# Editing a nanobody against the molybdopterin synthase sulfur carrier subunit

The site on this target posed a mixed chemical problem: a binder had to cover a patch of nonpolar side chains while satisfying the polar backbone groups of a neighboring strand and helix end. The target was the molybdopterin synthase sulfur carrier subunit of Macrostomum lignano, and the binder was a 124-residue nanobody. No binding was measured; every structure and outcome here came from computation.

Target sequence: MTAVSVKLRFFAKSKELVGCSEADIALDRDNFATGASLKDQICTLFPCLAQLNGCFVLSVNQEYVHPEDCDISVKSGDELAVIPPISGG

Starting nanobody: QVKLEESGGGSVQTGGSLRLTCAASGRGFSTYSVGWFRQAPGKEREFVSGIDSRGLVTGYADSVKGRFTISRDNAKNTVDLQMNSLKPEDTAIYYCAAWLGGPSWPVAREYAYWGQGTQVTVSS

Here is the predicted structure of the unmutated complex.
């Protein structure tokens, strides 16, 4: 009972790598300790995003999440976004 | 190697429903991402819906979102696509695909094992 179901949106290079604009995902609540651990979980779910390693910003409900942020509040039904750098490579 | 067989296609009127099943044989199906793609006459094959190996990720093309639902049963080695509220524009050959490397249509396009396809026809 640790799963949280959210919508994850992809922009720019991340949308190209995944091949669609959004996905529904189940996140393990135990991996919400920091912004870094949340980003790691997303990269585990989407290995293709490893090409952006450390170069994308994650947002939760339109609010940027920094790697050092603690106790990230994510609830089922929330919307997350992967926001890569402008240069798509 | 994995071998895929689609079933459940057919003819239905606008507003109807169909359920497609992708049945797998061979080893390791539970480690593959699986997706449904479709190709209408004169068009390129397009992504419809996908699901990762553990069922933690599902994705839908904008044109089918809210109408189609993908699910998988790793014990039975199947992936289903429930298609509701069908429209004539959904008429196509539907292909099941399985690939390693997680949910990514570009990866599937290059590296997937493909089924032979099943026809879906939606009449007015």
């Amino acid at each position: 009972m640790t799963a949280v179901s959210v919508k994850l949106r992809f922009f720019a290079k991340s949308k190209e790598l995944v091949g669609c604009s959004e996905a529904d995902i189940a996140l393990d609540r135990d991996n919400f300790a920091t912004g870094a651990s949340l980003k790691d979980q997303i990269c585990t779910l989407f290995p293709c995003l490893a090409q952006l390693n450390g170069c994308f910003v994650l947002s939760v409900n339109q609010e940027y999440v920094h790697p050092e942020d603690c106790d990230i509040s994510v609830k089922s039904g929330d919307e997350l976004a992967v926001i890569p750098p402008i240069s798509g490579g | 190697q994995v071998k895929l067989e689609e079933s459940g296609g057919g003819s239905v009127q606008t507003g109807g429903s169909l359920r497609l099943t992708c049945a797998a044989s061979g080893r390791g199906f539970s480690t593959y991402s699986v997706g449904w793609f479709r190709q209408a006459p004169g068009k390129e094959r397009e992504f419809v819906s996908g699901i990762d190996s553990r069922g933690l990720v599902t994705g839908y093309a904008d044109s089918v979102k809210g109408r189609f639902t993908i699910s998988r049963d790793n014990a039975k080695n199947t992936v289903d696509l429930q298609m509701n509220s069908l429209k004539p524009e959904d008429t196509a050959i539907y292909y099941c695909a399985a690939w390693l490397g997680g949910p990514s249509w570009p990866v599937a396009r290059e590296y997937a094992y493909w089924g032979q396809g099943t026809q879906v026809t939606v009449s007015s």

Residues are numbered sequentially along each chain, not by an antibody scheme. Those marked "target" belong to the target, and all others to the nanobody.

In the starting model, CDR2 residues 56 to 58 lay along a target strand, while CDR3 residues 103 to 106 met the surface around target Val18 and Phe46. Framework Lys65 formed a salt bridge with target Glu22. Each round edited the best design so far and was compared with it.

## Round 1: threonine 58 to arginine, leucine 100 to arginine, tryptophan 105 to tyrosine

Thr58 shared a backbone hydrogen bond with target Asp24, and Leu100 had no steady contact. Trp105 made a backbone bond with target Val18 and rested on target Gly19. Predicted affinity fell sharply, and the edits were dropped. The variant could not be placed reliably, so the cause remained unclear.

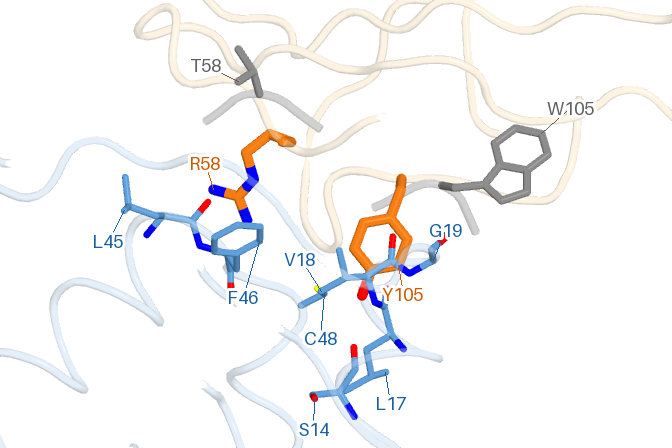
Tryptophan 105 to tyrosine and threonine 58 to arginine, overlaid on the earlier pose near target Val18 and Gly19, with old side chains gray, new ones orange and the target blue. Each close-up shows one of several predicted models, with close polar atoms joined by dashes; the text follows the consensus of the predictions, so the two can differ.

## Round 2: leucine 56 to proline, glycine 102 to histidine, proline 106 to glutamate

Leu56 made a backbone bond with target Ala26 and packed against target Ala26 and Leu45. Gly102 grazed target Pro47, and Pro106 lay on target Gly19. The edits were predicted to weaken binding greatly and were discarded. No trustworthy pose emerged. Proline lacks a backbone NH, which may have disrupted strand pairing.

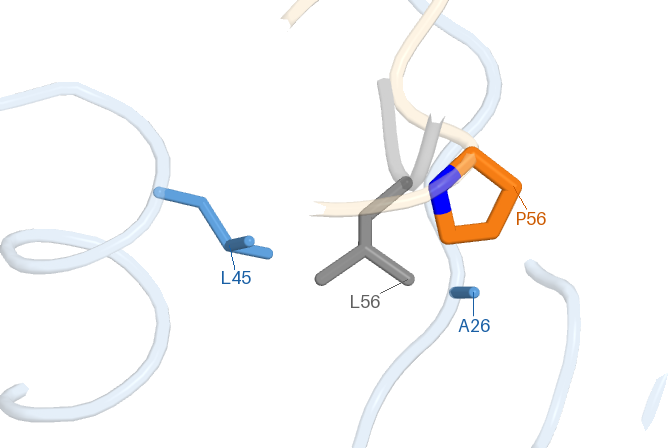
Leucine 56 to proline, overlaid on the earlier pose, with target Ala26 and Leu45.

## Round 3: glycine 55 to serine, threonine 58 to lysine, alanine 108 to glycine

Of these residues, only Thr58 held the target steadily, through its backbone bond with target Asp24. Computed binding went up, and all three edits were carried forward.

Lys58 kept that bond, while Ser55 and Gly108 made no steady contact. Framework Phe47 now packed on target Cys20, although Leu56 lost its packing on target Ala26, Pro106 eased off target Gly19, and Lys65 neared the like-charged target Arg9. A positive charge may have suited the acidic strand, but the contacts did not clearly explain the gain.

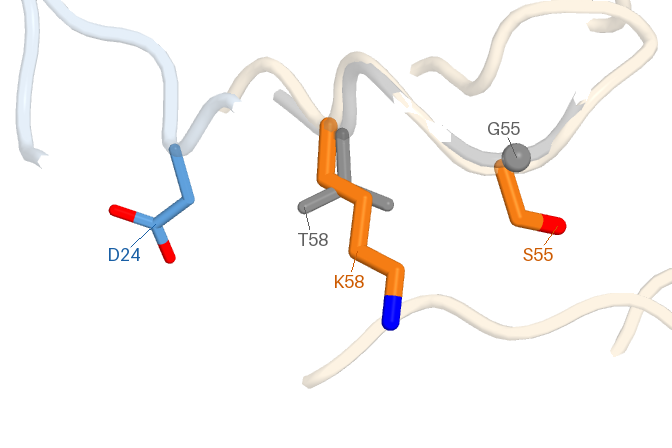
Threonine 58 to lysine and glycine 55 to serine, with target Asp24.

## Round 4: leucine 56 to tryptophan, valine 57 to methionine, proline 103 to valine

All three old residues packed on target Leu45. Val57 and Pro103 also met target Phe46, and Val57 reached target Ile25. Predicted affinity fell steeply, so the variant was set aside. Its placement was uncertain; larger side chains may have crowded this nonpolar patch.

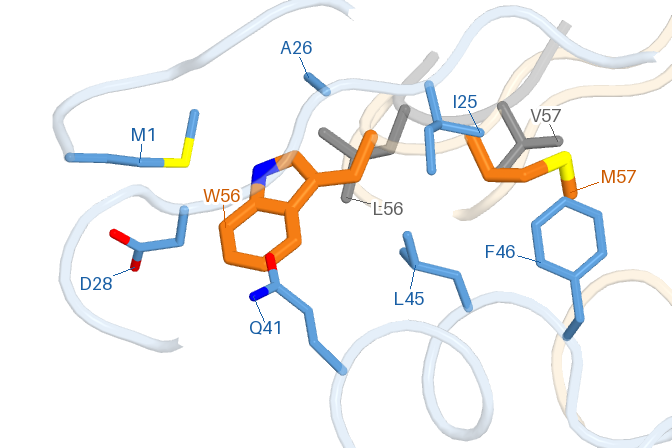
Valine 57 to methionine and leucine 56 to tryptophan, with target Ile25, Ala26, Leu45 and Phe46.

## Round 5: leucine 56 to isoleucine, glycine 102 to asparagine, serine 104 to alanine

Leu56 lay against target Leu45, and Gly102 brushed target Pro47. Ser104 hydrogen-bonded to the backbone of target Leu17 and packed on target Cys48. The set was predicted to destabilize the complex strongly and was not kept.

Ile56 retained the backbone bond and packed on target Ala26 and Leu45. Asn102 met target Pro47, Ala104 met target Val18, and Asp62 gained a salt bridge with target Lys15. Alanine has no hydroxyl, and losing the bond to target Leu17 may have outweighed these additions.

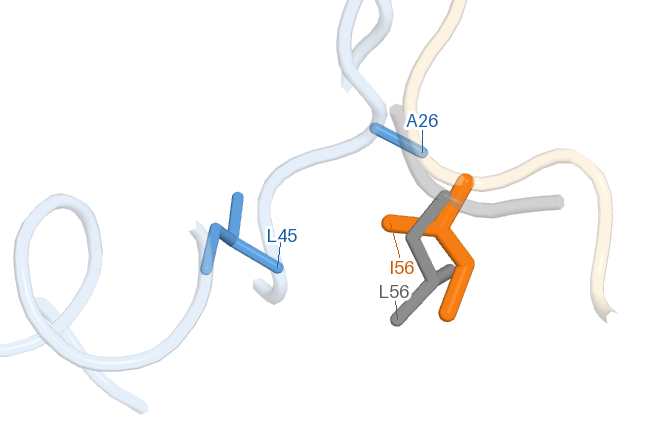
Leucine 56 to isoleucine, with target Ala26 and Leu45.

## Round 6: leucine 56 to tyrosine, proline 103 to methionine, proline 106 to arginine

Leu56 and Pro103 shared target Leu45, while Pro106 skimmed target residues 16 to 19. Computed binding went far down, and the edits were abandoned. Tyr56 packed on target Ala26, Met103 on target Phe46 and Arg106 on target Leu17. Neither 56 nor 103 still covered target Leu45, a possible cost alongside the loss of two loop-stiffening prolines.

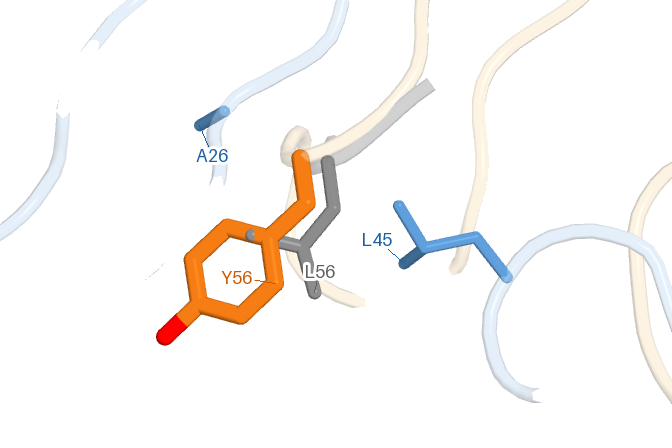
Leucine 56 to tyrosine, with target Ala26 and Leu45.

## Round 7: glycine 102 to leucine, serine 104 to isoleucine

Gly102 sat lightly against target Pro47, and Ser104 bonded to target Leu17. A large fall in predicted affinity ruled out the pair. The model found no dependable pose. Isoleucine could not replace the serine's hydroxyl, and both edits added bulk where space may have been short.

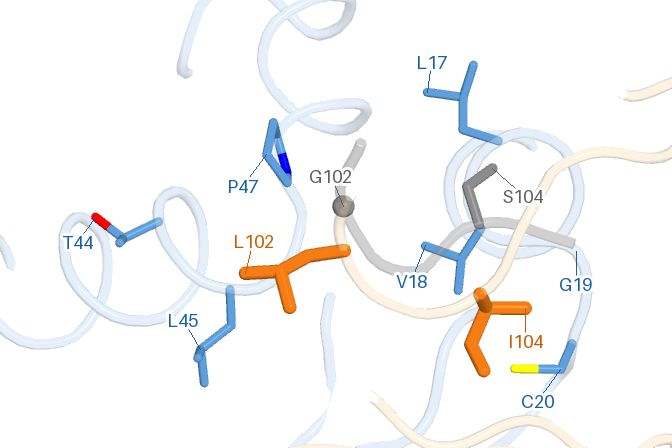
Serine 104 to isoleucine and glycine 102 to leucine, with target Leu17, Val18 and Pro47.

## Round 8: leucine 56 to tyrosine, proline 103 to aspartate, proline 106 to isoleucine

Leu56 and Pro103 covered the nonpolar patch, and Pro106 made only glancing contact near target Gly19. These edits were predicted to weaken binding severely and were left behind.

Tyr56 reached target Met1 and Leu45, and Ile106 met target Gly19, but Phe47 left target Cys20. Asp103 lay against target Phe46, Pro47 and Cys48, where shielding a charge from water was probably costly.

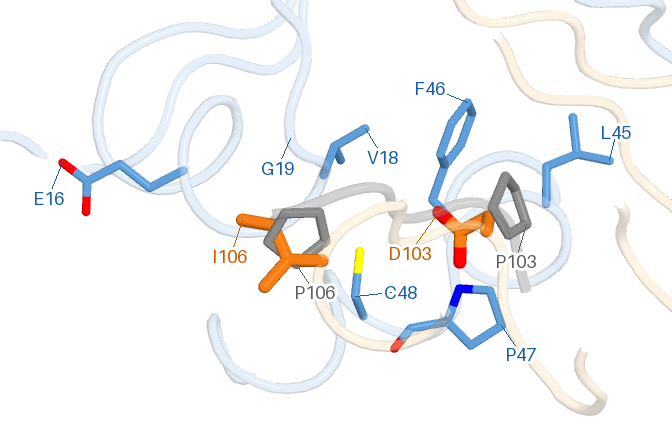
Proline 103 to aspartate and proline 106 to isoleucine, with target Gly19, Phe46, Pro47 and Cys48.

## Round 9: tryptophan 105 to leucine, proline 106 to tyrosine

Trp105 held the backbone bond with target Val18, and Pro106 brushed the same stretch. Predicted affinity dropped heavily, and neither edit survived.

Leu105 lost that bond, Ser104 lost its bond to target Leu17, and Pro103 slid from target Phe46 to Pro47. Tyr106 packed on target Gly19 and Asp62 paired with target Lys15, but these apparently could not offset a loosened CDR3.

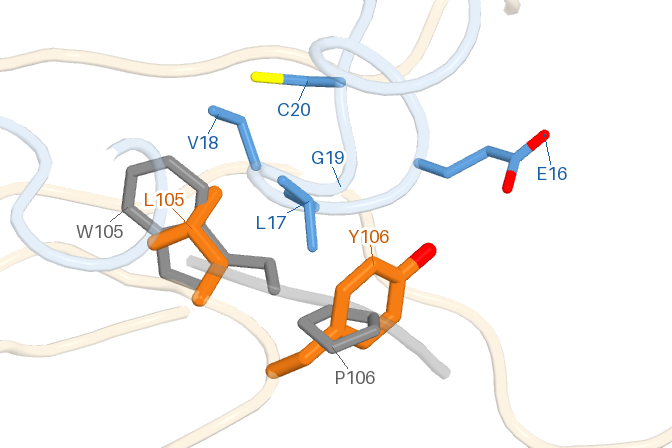
Proline 106 to tyrosine and tryptophan 105 to leucine, with target Leu17, Val18 and Gly19.

## Round 10: leucine 56 to proline, proline 103 to leucine, serine 104 to asparagine

Leu56 paired with target Ala26, Pro103 packed on target Leu45 and Phe46, and Ser104 bonded to target Leu17. The variant was predicted to destabilize the complex badly and was dropped. No reliable arrangement appeared, perhaps because both loops' footholds changed at once.

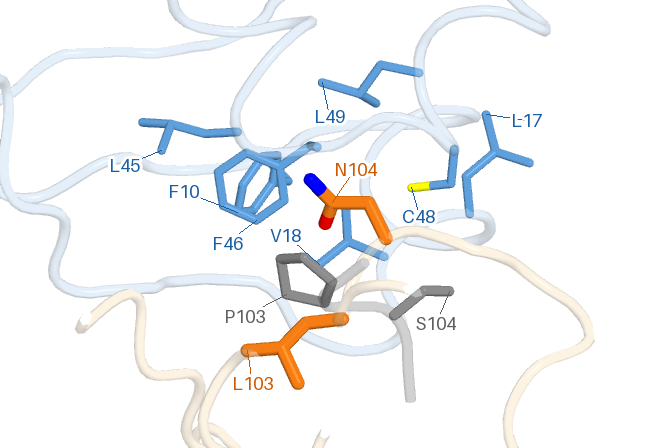
Serine 104 to asparagine and proline 103 to leucine, overlaid on the earlier pose, with target Leu17, Leu45 and Phe46.

## Round 11: lysine 58 to arginine, glycine 59 to proline

Lys58 made the backbone bond with target Asp24, and Gly59 grazed target Cys20, Glu22 and Ala23. Computed binding went down by a wide margin, and the pair was discarded.

Arg58 kept the bond and added a salt bridge with target Asp24, which Tyr60 also touched. Pro59 packed on target Cys20 in place of Phe47. However, Val57 left target Ile25 and Pro103 left target Phe46, suggesting that the rigid proline shifted the nanobody at the expense of nonpolar packing.

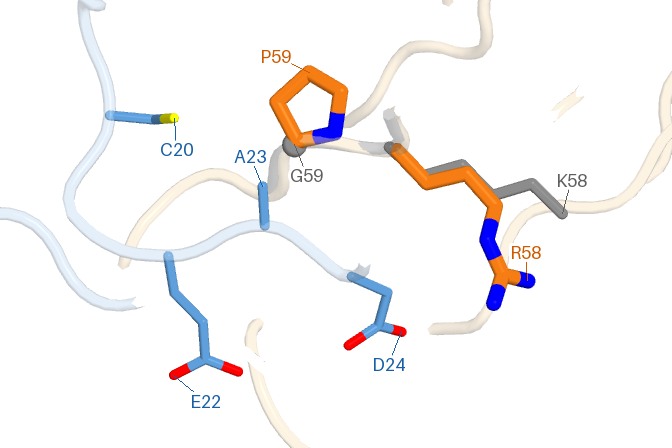
Lysine 58 to arginine and glycine 59 to proline, with target Cys20 and Asp24.

## Round 12: leucine 56 to phenylalanine, lysine 58 to tyrosine, proline 103 to phenylalanine

Leu56 and Lys58 paired with the target strand, and Pro103 rested on target Leu45 and Phe46. Predicted affinity fell a long way, so none of the edits was retained. The pose was too uncertain to read, though three new aromatic rings may have overfilled the interface.

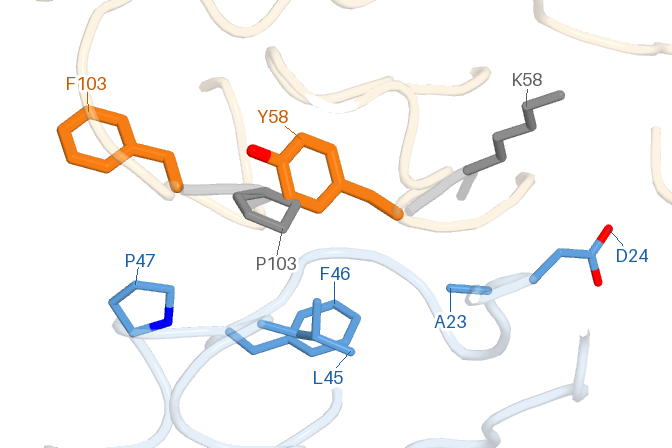
Proline 103 to phenylalanine and lysine 58 to tyrosine, overlaid on the earlier pose, with target Asp24, Leu45 and Phe46.

## Round 13: tryptophan 105 to tyrosine, proline 106 to glycine

Trp105 bonded to the backbone of target Val18 without steady packing, and Pro106 only skimmed the surface. The pair was predicted to strengthen binding and joined the best design so far.

Tyr105 kept the bond and packed on target Val18, Gly19 and Cys20, while Gly106 made only light contact. Lys65 moved away from target Arg9, and Pro103 gave up target Leu45. Flexible glycine may have let the smaller ring settle. Tyr105 had also appeared in round 1's loss, so its value may have depended on the accompanying edits.

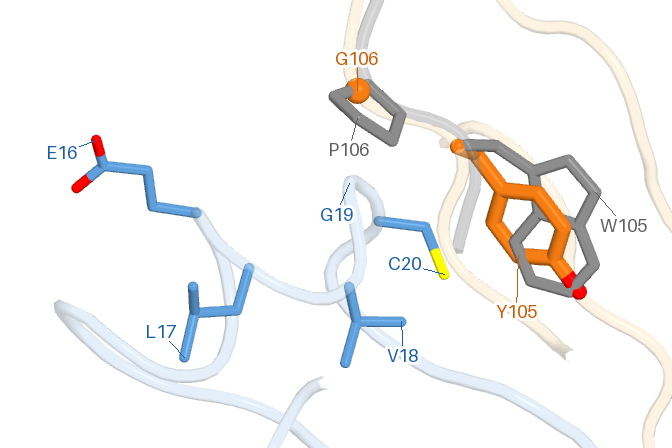
Tryptophan 105 to tyrosine and proline 106 to glycine, with target Val18, Gly19 and Cys20.

## Round 14: leucine 56 to phenylalanine, serine 104 to arginine, tyrosine 105 to histidine

Leu56 packed on target Leu45, Ser104 bonded to target Leu17, and Tyr105 covered target Val18 to Cys20. Computed binding went steeply down, and the edits were set aside. No convincing pose was found; arginine was plausibly too long for the serine's place.

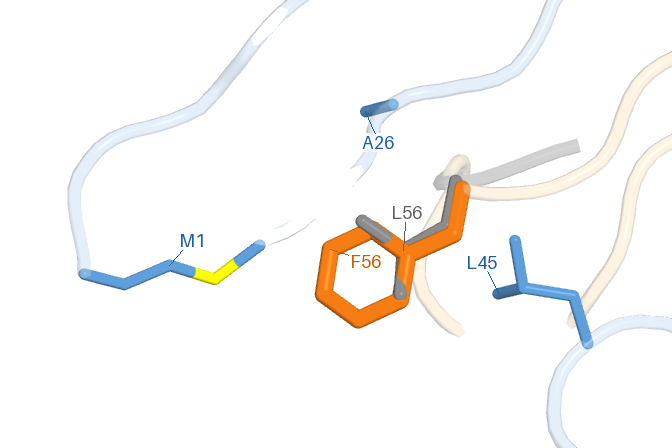
Leucine 56 to phenylalanine, overlaid on the earlier pose, with target Met1, Ala26 and Leu45.

## Round 15: serine 33 to aspartate, lysine 58 to arginine, valine 107 to proline

Ser33 in CDR1 and Val107 in CDR3 had no steady target contact, and Lys58 bonded to the backbone of target Asp24. Predicted affinity rose, and all three edits were kept.

Arg58 made the same bond, and neither Asp33 nor Pro107 held the target, so the contacts did not explain the gain. Proline may have steadied CDR3 in its bound shape.

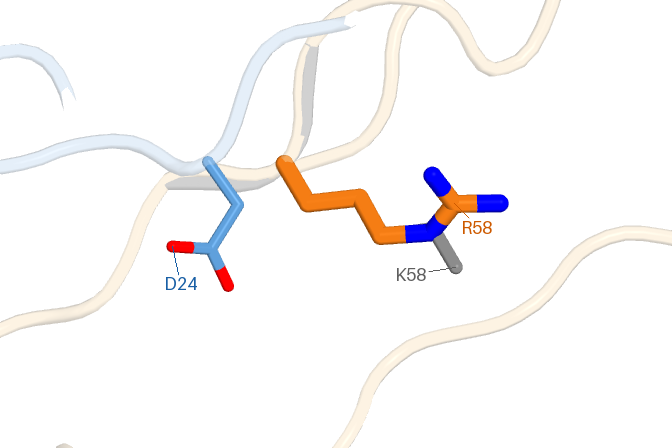
Lysine 58 to arginine, with target Asp24.

## Round 16: leucine 56 to aspartate, valine 57 to arginine, tyrosine 105 to leucine

Leu56 and Val57 covered target Leu45, with Val57 also on target Ile25 and Phe46. Tyr105 lay over target Val18 to Cys20. The edits were predicted to destabilize the complex greatly and were dropped. The nanobody could not be positioned with confidence, consistent with placing two charges against a nonpolar patch.

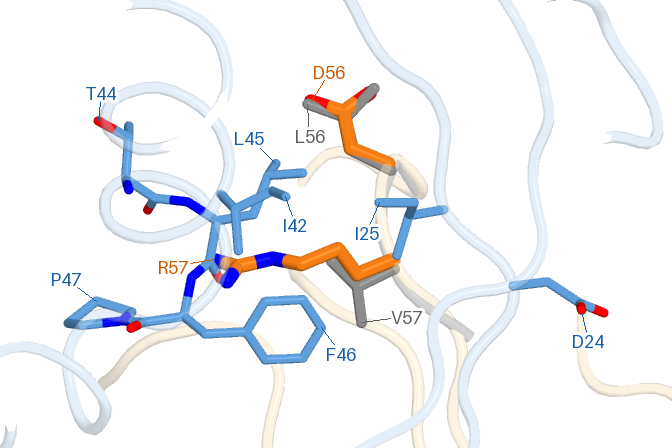
Valine 57 to arginine and leucine 56 to aspartate, overlaid on the earlier pose, with target Ile25, Leu45 and Phe46.

## Round 17: arginine 58 to lysine, glycine 101 to serine

Arg58 held the backbone bond with target Asp24, and Gly101 brushed target Pro47. Computed binding was essentially unchanged, and the best design so far stayed in place. Lys58 and Ser101 reproduced those contacts. Either basic residue therefore seemed to serve at 58, hinting that round 15's gain came from its other edits.

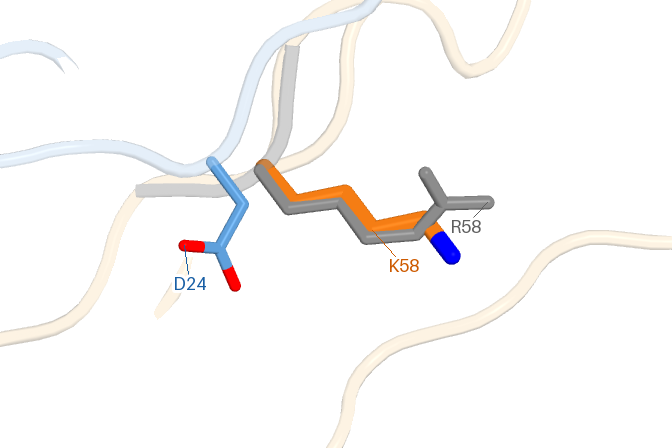
Arginine 58 to lysine, with target Asp24.

## Round 18: valine 57 to leucine, proline 103 to valine, serine 104 to arginine

Val57 and Pro103 both packed on target Phe46, and Ser104 bonded to target Leu17. Predicted affinity fell drastically, and the variant was discarded. It had no dependable pose, so the seemingly mild nonpolar edits could not be judged apart from the arginine.

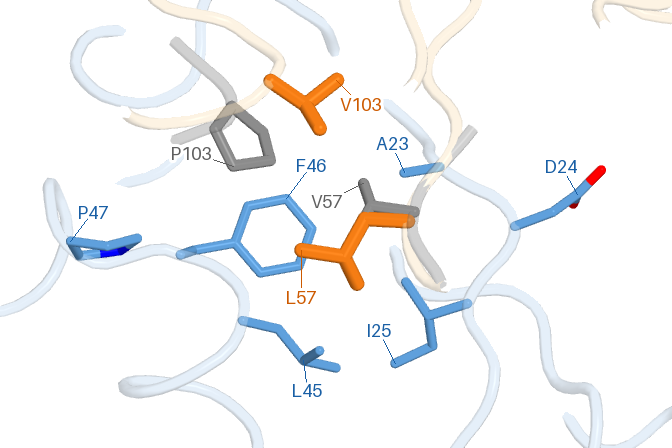
Valine 57 to leucine and proline 103 to valine, overlaid on the earlier pose, with target Ile25, Leu45 and Phe46.

## Round 19: proline 103 to asparagine, tyrosine 105 to methionine, glycine 106 to proline

Pro103 packed on target Phe46, Tyr105 bonded to target Val18, and Gly106 grazed target Val18 and Gly19. The set was predicted to weaken binding substantially and was not kept.

Asn103 and Met105 made only faint contact, and Ser104 lost both target Leu17 and Cys48, the latter now met by Pro106. CDR3 had apparently slipped from its seat.

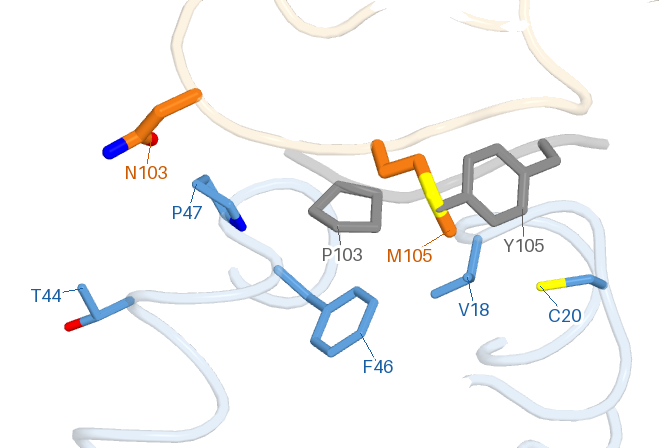
Tyrosine 105 to methionine and proline 103 to asparagine, with the old binder overlaid on the new pose near target Val18, Cys20 and Pro47.

## The resulting design

The best design overall came from round 15. Its predicted affinity was far above that of the start, and its interface was modelled with confidence. It carried Asp33, Ser55, Arg58, Tyr105, Gly106, Pro107 and Gly108.

Final sequence: QVKLEESGGGSVQTGGSLRLTCAASGRGFSTYDVGWFRQAPGKEREFVSGIDSRSLVRGYADSVKGRFTISRDNAKNTVDLQMNSLKPEDTAIYYCAAWLGGPSYGPGREYAYWGQGTQVTVSS

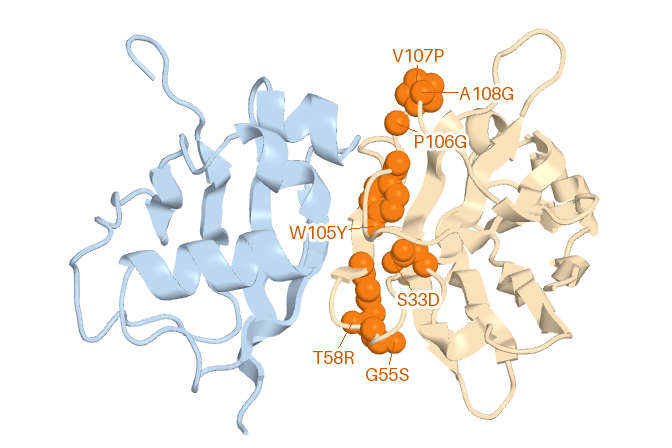
The whole final complex, with the target pale blue, the nanobody pale orange and the side chains that differ from the start as orange spheres.

## What this target wanted from a binder

Because edits came in groups, preferences at single positions remained inferences. In CDR2, the predictions favored backbone pairing of residues 56 and 58 with target Ala26 and Asp24. Aliphatic Leu56 and compact Val57 suited the patch formed by target Ile25, Leu45 and Phe46, while position 58 accepted lysine or arginine.

In CDR3, they favored Pro103 against target Phe46, a small hydroxyl-bearing Ser104 bonded to target Leu17, and aromatic Tyr105 over target Val18 to Cys20, followed by glycine. The framework contributed Phe47 on target Cys20, Asp62 hydrogen-bonded to target Ser21, and Lys65 paired with target Glu22.

The predictions disfavored every variant that replaced Leu56, Val57, Gly102, Pro103 or Ser104. Charge or extra bulk on the nonpolar patch, proline at 56 or 59, and a nonaromatic residue at 105 all accompanied large losses. The predicted gains came from preserving the backbone bonds and central packing while adjusting the residues around them.